The binder, a nanobody, covered a patch of β-strands and adjoining loops on a phage head closure protein from Sphingomonas, a surface that mixes aliphatic side chains with charged ones.

Target: MKRGKGLSSRLNNEIEIVRKVETDTGTGGSTESWQVLAKVPAEVICLSGREVLTEKVLQGIRVYRITIRHRTDVSEECQVRYGDEDLNIRAALDPKGQREETVILADTDGALPTR

Starting nanobody: QVQLVESGGGLVQAGDSLRLSCAASGRTDNILAMAWFRQAPGKEREFVAAIFMFINRTYYADSVRGRFTISKDNAKNTVNLRMNSLKSEDTAIYYCAAMDITGSPDTYDLNEYDYWGQGTQVTVSS

Predicted complex (target, then binder):
Amino acid sequence: MKRGKGLSSRLNNEIEIVRKVETDTGTGGSTESWQVLAKVPAEVICLSGREVLTEKVLQGIRVYRITIRHRTDVSEECQVRYGDEDLNIRAALDPKGQREETVILADTDGALPTR
Amino acid sequence: QVQLVESGGGLVQAGDSLRLSCAASGRTDNILAMAWFRQAPGKEREFVAAIFMFINRTYYADSVRGRFTISKDNAKNTVNLRMNSLKSEDTAIYYCAAMDITGSPDTYDLNEYDYWGQGTQVTVSS
Repeated sequence: MKRGKGLSSRLNNEIEIVRKVETDTGTGGSTESWQVLAKVPAEVICLSGREVLTEKVLQGIRVYRITIRHRTDVSEECQVRYGDEDLNIRAALDPKGQREETVILADTDGALPTR
Repeated sequence: QVQLVESGGGLVQAGDSLRLSCAASGRTDNILAMAWFRQAPGKEREFVAAIFMFINRTYYADSVRGRFTISKDNAKNTVNLRMNSLKSEDTAIYYCAAMDITGSPDTYDLNEYDYWGQGTQVTVSS
């Protein structure tokens, strides 16, 4: 529960937040690409590292809690890039309702390559 | 805040099954995990099972693994504990607990849970 430090001192990592955009080809079809919304400092906590390694059905799936300064443009339609990993967003929440931070729950399960 | 209400306790015979339910209300969208703990007379409250609310990841104490099943119903904001092959040592007050989204991922540690229900008695007679 207690993290012991203020938000600024906990943001020791960096992530990119991306969203899918579709570009009209002018021929009735479209192409998809990923637009970077932001590259931001983050606290990144792995929630599932040991359990993922020991449970065969979940092997290779990583689950993260990611904390950033508050934003309103992050949703389940976005993905997070963290290092070489692409992550699906499962929730993006303002835990205190005070517009100070956004907590993102994200994992590798079903994430689309964004690079 | 979050309120938790347990139900489904009772008196059963050894070998029977029982299903406990925990209904969550209030700001339930901020819950990282829900868990069951139990406390037998004269003993400390101990971990039974936990489930993450945003993924299907479950954890069990060794003493109940294979006999108990934790599950969730996100539409109803409830978590269930199906208890099979009950033994007399399963007699306890069973408590539902919930961990805030900012909590530690140590689901076994009762000190990491922010919200607690009133408890429901399960008594297993021989």

Every structure and outcome here reflects a prediction model's view of the interface, not a laboratory measurement. Numbering runs sequentially along each chain, without an antibody scheme. Each variant was made from the best design so far, called the reference.

## Variant 1: I101V, E112D

In CDR3, I101 lay against target L93 and L105, and its backbone hydrogen-bonded to target R65. E112 had no steady contact. All told, the variant was predicted to bind more strongly, and it became the reference.

V101 kept the same partners, D112 still had none, and binder T102 lost a backbone bond to target R65. These contacts did not explain the gain.

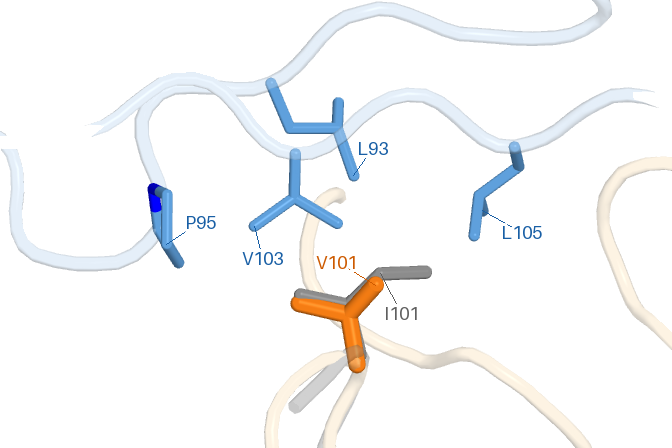
I101V with target L93, P95, V103 and L105, the old side chain in gray, the new in orange and target residues in blue. These views use one predicted model apiece and draw its polar contacts as dashes; the discussion ignores those that don't recur across predictions.

## Variant 2: D112L

Binder D112 had no lasting partner on the target. As a variant of the reference, D112L was a weaker predicted binder and was dropped. Leucine only grazed target M1, so it may have left a hydrophobic group exposed where an acid was comfortable.

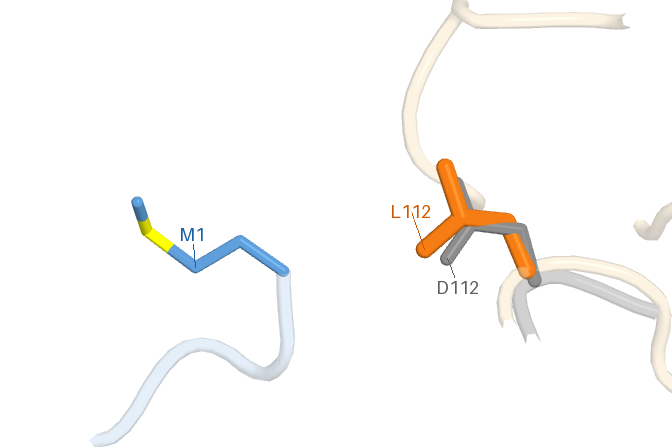
D112L with target M1.

## Variant 3: N30D, F54Y, S104G

N30 in CDR1 touched target P95 and hydrogen-bonded to its backbone, F54 in CDR2 rested on target L105, and S104 in CDR3 had no steady contact. Together the changes helped predicted binding and were carried forward.

D30 bonded to the backbone of target K96 instead, Y54 spread over target A91, L93 and L105, and G104 stayed free. Binder R27 gained target K96, binder I55 gained target L105, and binder V101 traded target L105 for P95. Broader hydrophobic coverage plausibly helped, though no change was isolated.

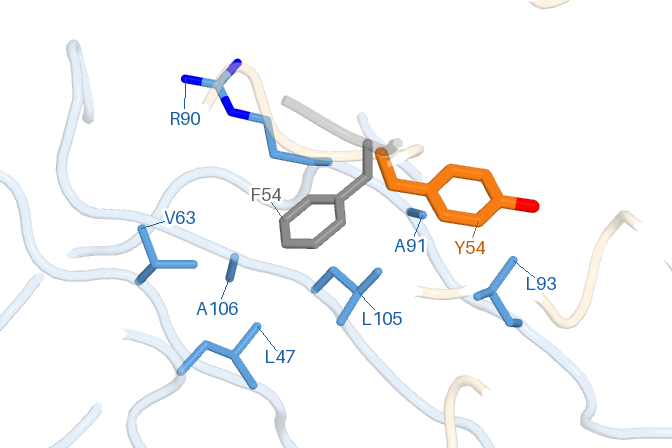
F54Y with target residues including A91, L93 and L105.

## Variant 4: Y108E

Y108 in CDR3 leaned on target E51. Carrying Y108E, the binder was expected to attach about as firmly, so the reference stood. E108 brushed target R50. Binder D106 lost its salt bridge to that arginine while binder D112 gained one to target K2, perhaps an even trade.

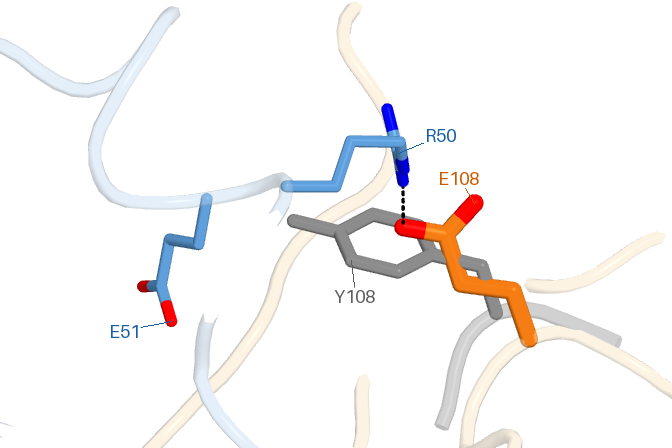
Y108E with target R50 and E51.

## Variant 5: Y54T, Y59R, G104Y

Y54 covered target A91, L93 and L105, Y59 in CDR2 touched target E51, and binder G104 had no steady partner. Predicted association was strongly disfavored relative to the reference, and the variant was discarded. The binder could not be placed with confidence, leaving no contacts to interpret and no single change to blame.

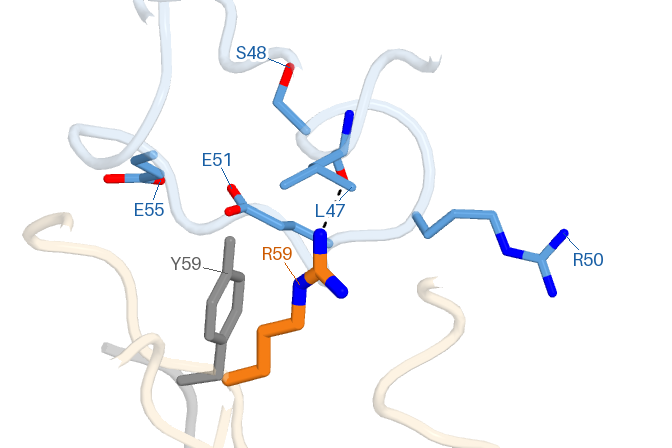
Y59R with target L47, S48, R50, E51 and E55.

## Variant 6: P105M

P105 in CDR3 sat against target L47. The variant's modelled grip was about as tight as before, and proline stayed. Methionine reached target I45 instead, and the backbone of binder G104 bonded to target R65. One hydrophobic contact apparently substituted for another.

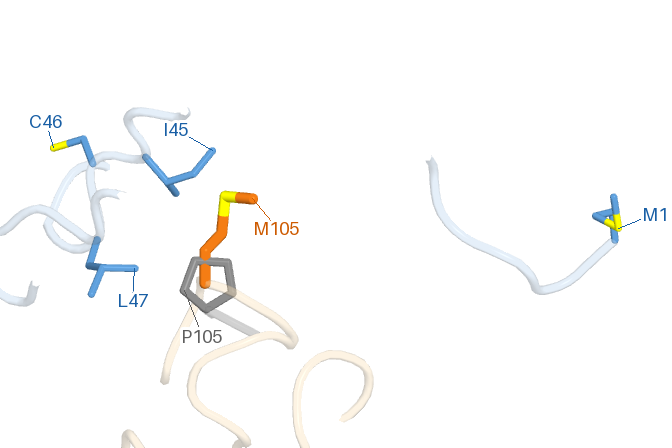
P105M with target M1, I45, C46 and L47.

## Variant 7: M99L, T107P, Y108E

Of these CDR3 residues, only Y108 had a steady partner, target E51. Overall, the variant was predicted to bind much like the reference and was not kept.

L99 and P107 stayed off the target. E108 sat near the like-charged target E51, and binder D106 again lost its bridge to target R50, suggesting that these charge pairings mattered little.

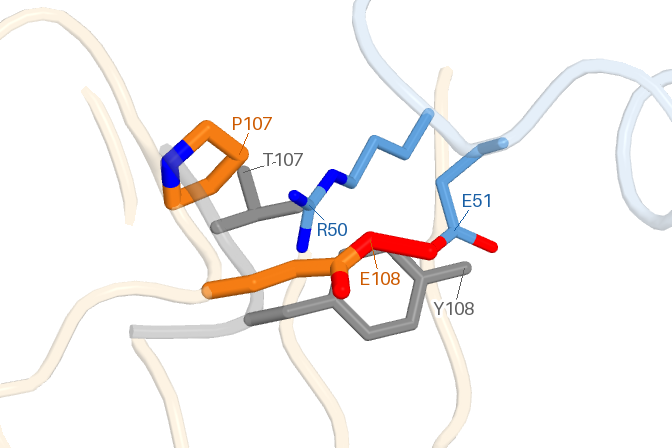
Y108E and T107P with target R50 and E51.

## Variant 8: D106P, Y108F

Binder D106 formed the salt bridge to target R50, and Y108 contacted target E51. The variant was a weaker binder in the prediction and was set aside.

P106 met target L47, F108 met target L53, and binder Y59 left target E51. The bridge had been lost before without a net cost, so proline reshaping the loop was one possible cause, though Y108F could have contributed.

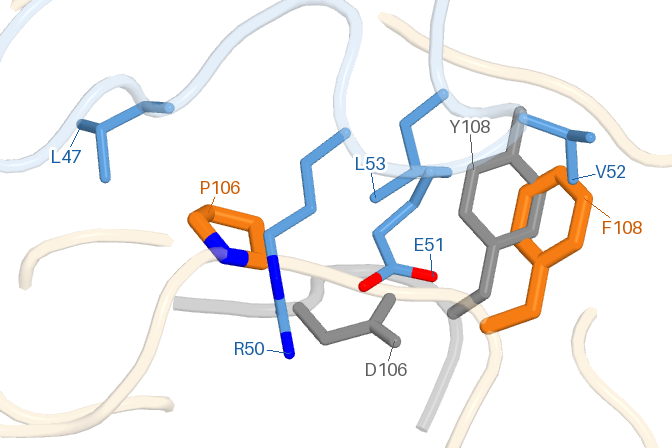
Y108F and D106P with target L47, R50, E51, V52 and L53.

## Variant 9: D29S, M34V, Y108E

In CDR1, D29 skimmed target L93 and M34 had no steady contact, while Y108 in CDR3 lay on target E51. The changes neither helped nor hurt computed binding appreciably and were left behind. S29 and V34 behaved like their predecessors, and E108 settled against target R50. The aromatic ring at 108 again seemed dispensable.

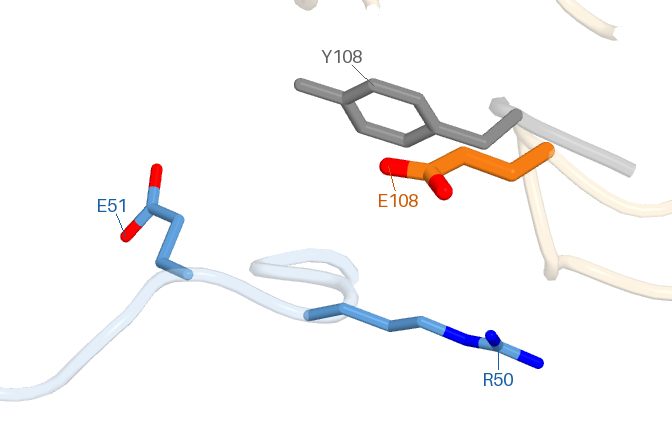
Y108E with target R50 and E51.

## Variant 10: F52L

F52 in CDR2 pressed against target L47. With F52L, the binder was expected to attach more firmly, and this became the reference.

L52 touched target L47 and V63 only lightly. However, binder I55 gained target A106, and binder Y59 exchanged its contact with target E51 for a hydrogen bond to the backbone of target L47. The smaller side chain probably let its neighbors seat better.

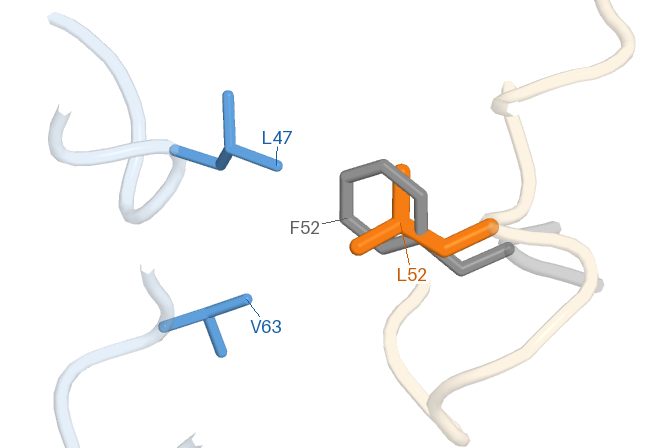
F52L with target L47 and V63.

## Variant 11: I55T, Y59W, G103N

I55 in CDR2 nestled among target V63, R90, L105 and A106. Y59 bonded to the backbone of target L47, and the backbone of G103 in CDR3 to target R65. Modelled association was disfavored relative to the reference, which was retained.

T55 kept only target R90, and W59 lost the hydrogen bond, merely skimming target L47, S48 and G49. N103 preserved its backbone bond and added target M1. The CDR2 losses likely outweighed the contacts gained elsewhere.

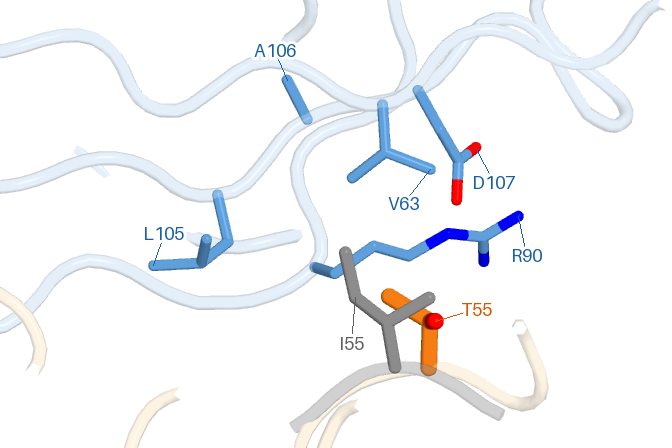
I55T with target V63, R90, L105, A106 and D107.

## Variant 12: I55R, P105K

Binder I55 occupied the same site, and P105 lay on target I45 and L47. The variant's predicted grip was looser than before, so neither change was kept.

R55 formed salt bridges with target D107 and D109, but approached the like-charged target R90 and gave up its hydrophobic contacts. K105 kept target I45 and made a backbone bond to target S48, while binder Y59 lost its hydrogen bond. The new polar contacts apparently could not repay these losses.

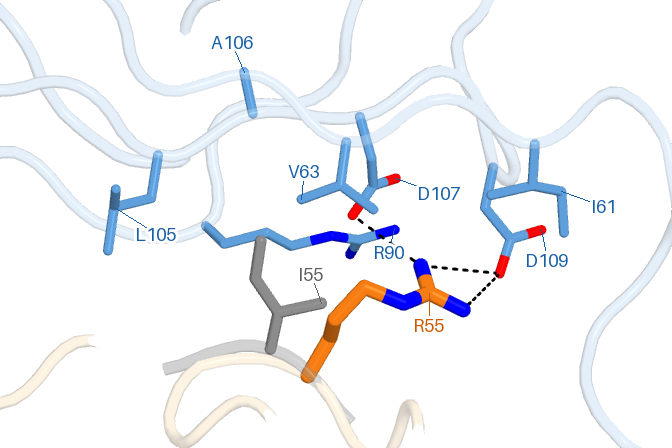
I55R with target residues including V63, R90, L105, D107 and D109.

## Variant 13: I55P, T58K, D114N

I55 contacted target V63, R90, L105 and A106, T58 in CDR2 had no steady partner, and D114 in CDR3 grazed target K2. Altogether, the variant was predicted to bind far more weakly and was rejected.

The binder shifted, with P55 retaining only target V63 and neither K58 nor N114 making steady contact. Binder Y54, Y59 and T102 lost their interactions with target L93, L47 and P95, respectively. Proline may have distorted CDR2, although it was not tested alone.

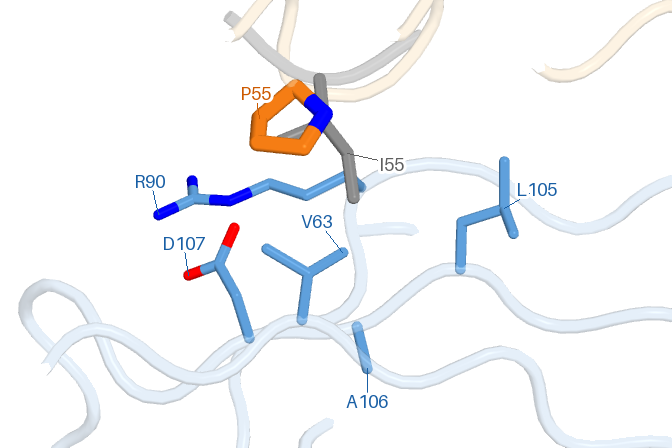
I55P with target V63, R90, L105, A106 and D107.

## Variant 14: D29I, D100Q

D29 in CDR1 lightly touched target L93, as D100 in CDR3 did target R65. The variant was about as effective a binder in the model, and the reference stood. Both contacts remained faint, with Q100 also brushing target K96, so neither acid appeared essential.

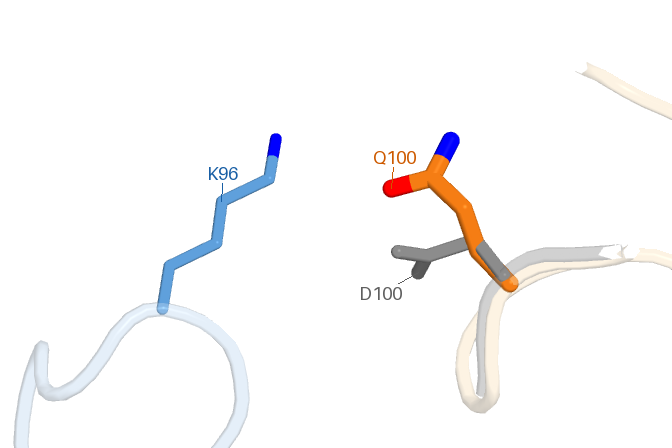
D100Q with target K96.

## Variant 15: G103K, Y113D, D114P

In CDR3, the G103 backbone bonded to target R65, Y113 had no steady contact, and D114 just reached target K2. The changes badly hurt predicted binding and were discarded.

No reliable binding arrangement emerged. Lysine may have been repelled near target R65, or the other changes may have disturbed the base of the loop.

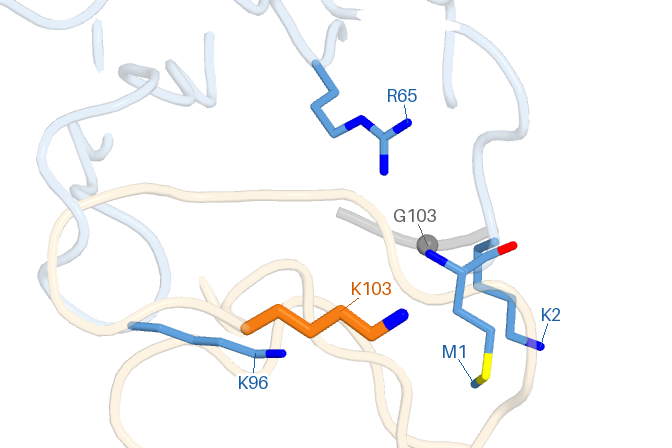
G103K, with the variant laid onto the reference's pose, beside target M1, K2, R65 and K96.

## Variant 16: Y54T

Binder Y54 spanned target A91, L93 and L105. Carrying Y54T, the binder was expected to attach less firmly, and tyrosine stayed.

T54 kept target A91 and L105 but lost L93. Binder R57 gained a salt bridge to target E51, and binder P105 reached target M1, but these seemingly did not replace the ring's coverage.

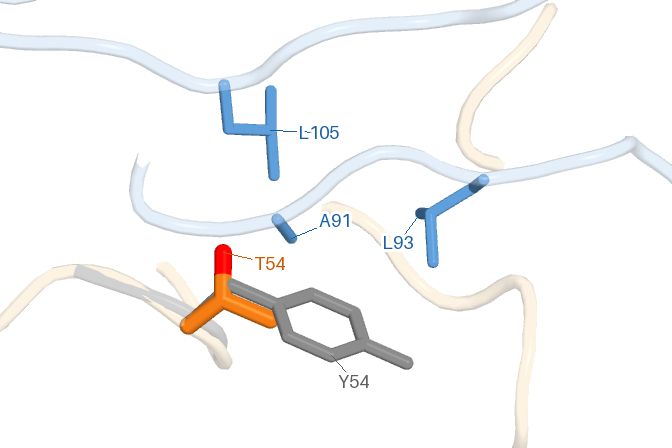
Y54T with target A91, L93 and L105.

## The final design

The best design was variant 10, carrying N30D, F52L, F54Y, I101V, S104G and E112D. It was predicted to bind far better than the start, with a confidently modelled interface.

Final nanobody: QVQLVESGGGLVQAGDSLRLSCAASGRTDDILAMAWFRQAPGKEREFVAAILMYINRTYYADSVRGRFTISKDNAKNTVNLRMNSLKSEDTAIYYCAAMDVTGGPDTYDLNDYDYWGQGTQVTVSS

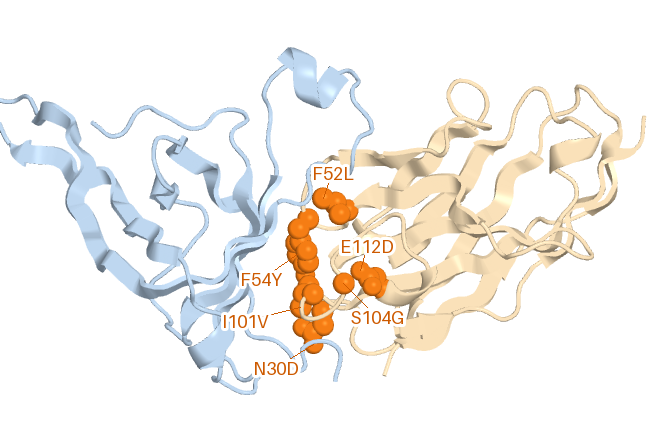
The final complex, with the target in pale blue, the binder in pale orange and side chains that differ from the start as orange spheres.

## What the target wants

The predictions favored a binder whose CDR2 covered the target's hydrophobic strands. That meant tyrosine at 54 across target A91, L93 and L105, isoleucine at 55 among target V63, R90, L105 and A106, and leucine rather than phenylalanine at 52, with Y59 bonding to the backbone of target L47.

In the best model, the backbones of binder V101 and G103 held target R65, binder P105 covered target I45 and L47, and binder R27 and D30 engaged the target loop at P95 and K96. Binder positions 29, 100 and 108 tolerated quite different side chains, and 105 accepted hydrophobic methionine.

The predictions disfavored threonine at binder position 54 and leucine at 112. On the less direct evidence of combined changes, they also argued against polar, charged or proline residues at 55, against replacing Y59 or G103, and against buying salt bridges at the cost of hydrophobic coverage.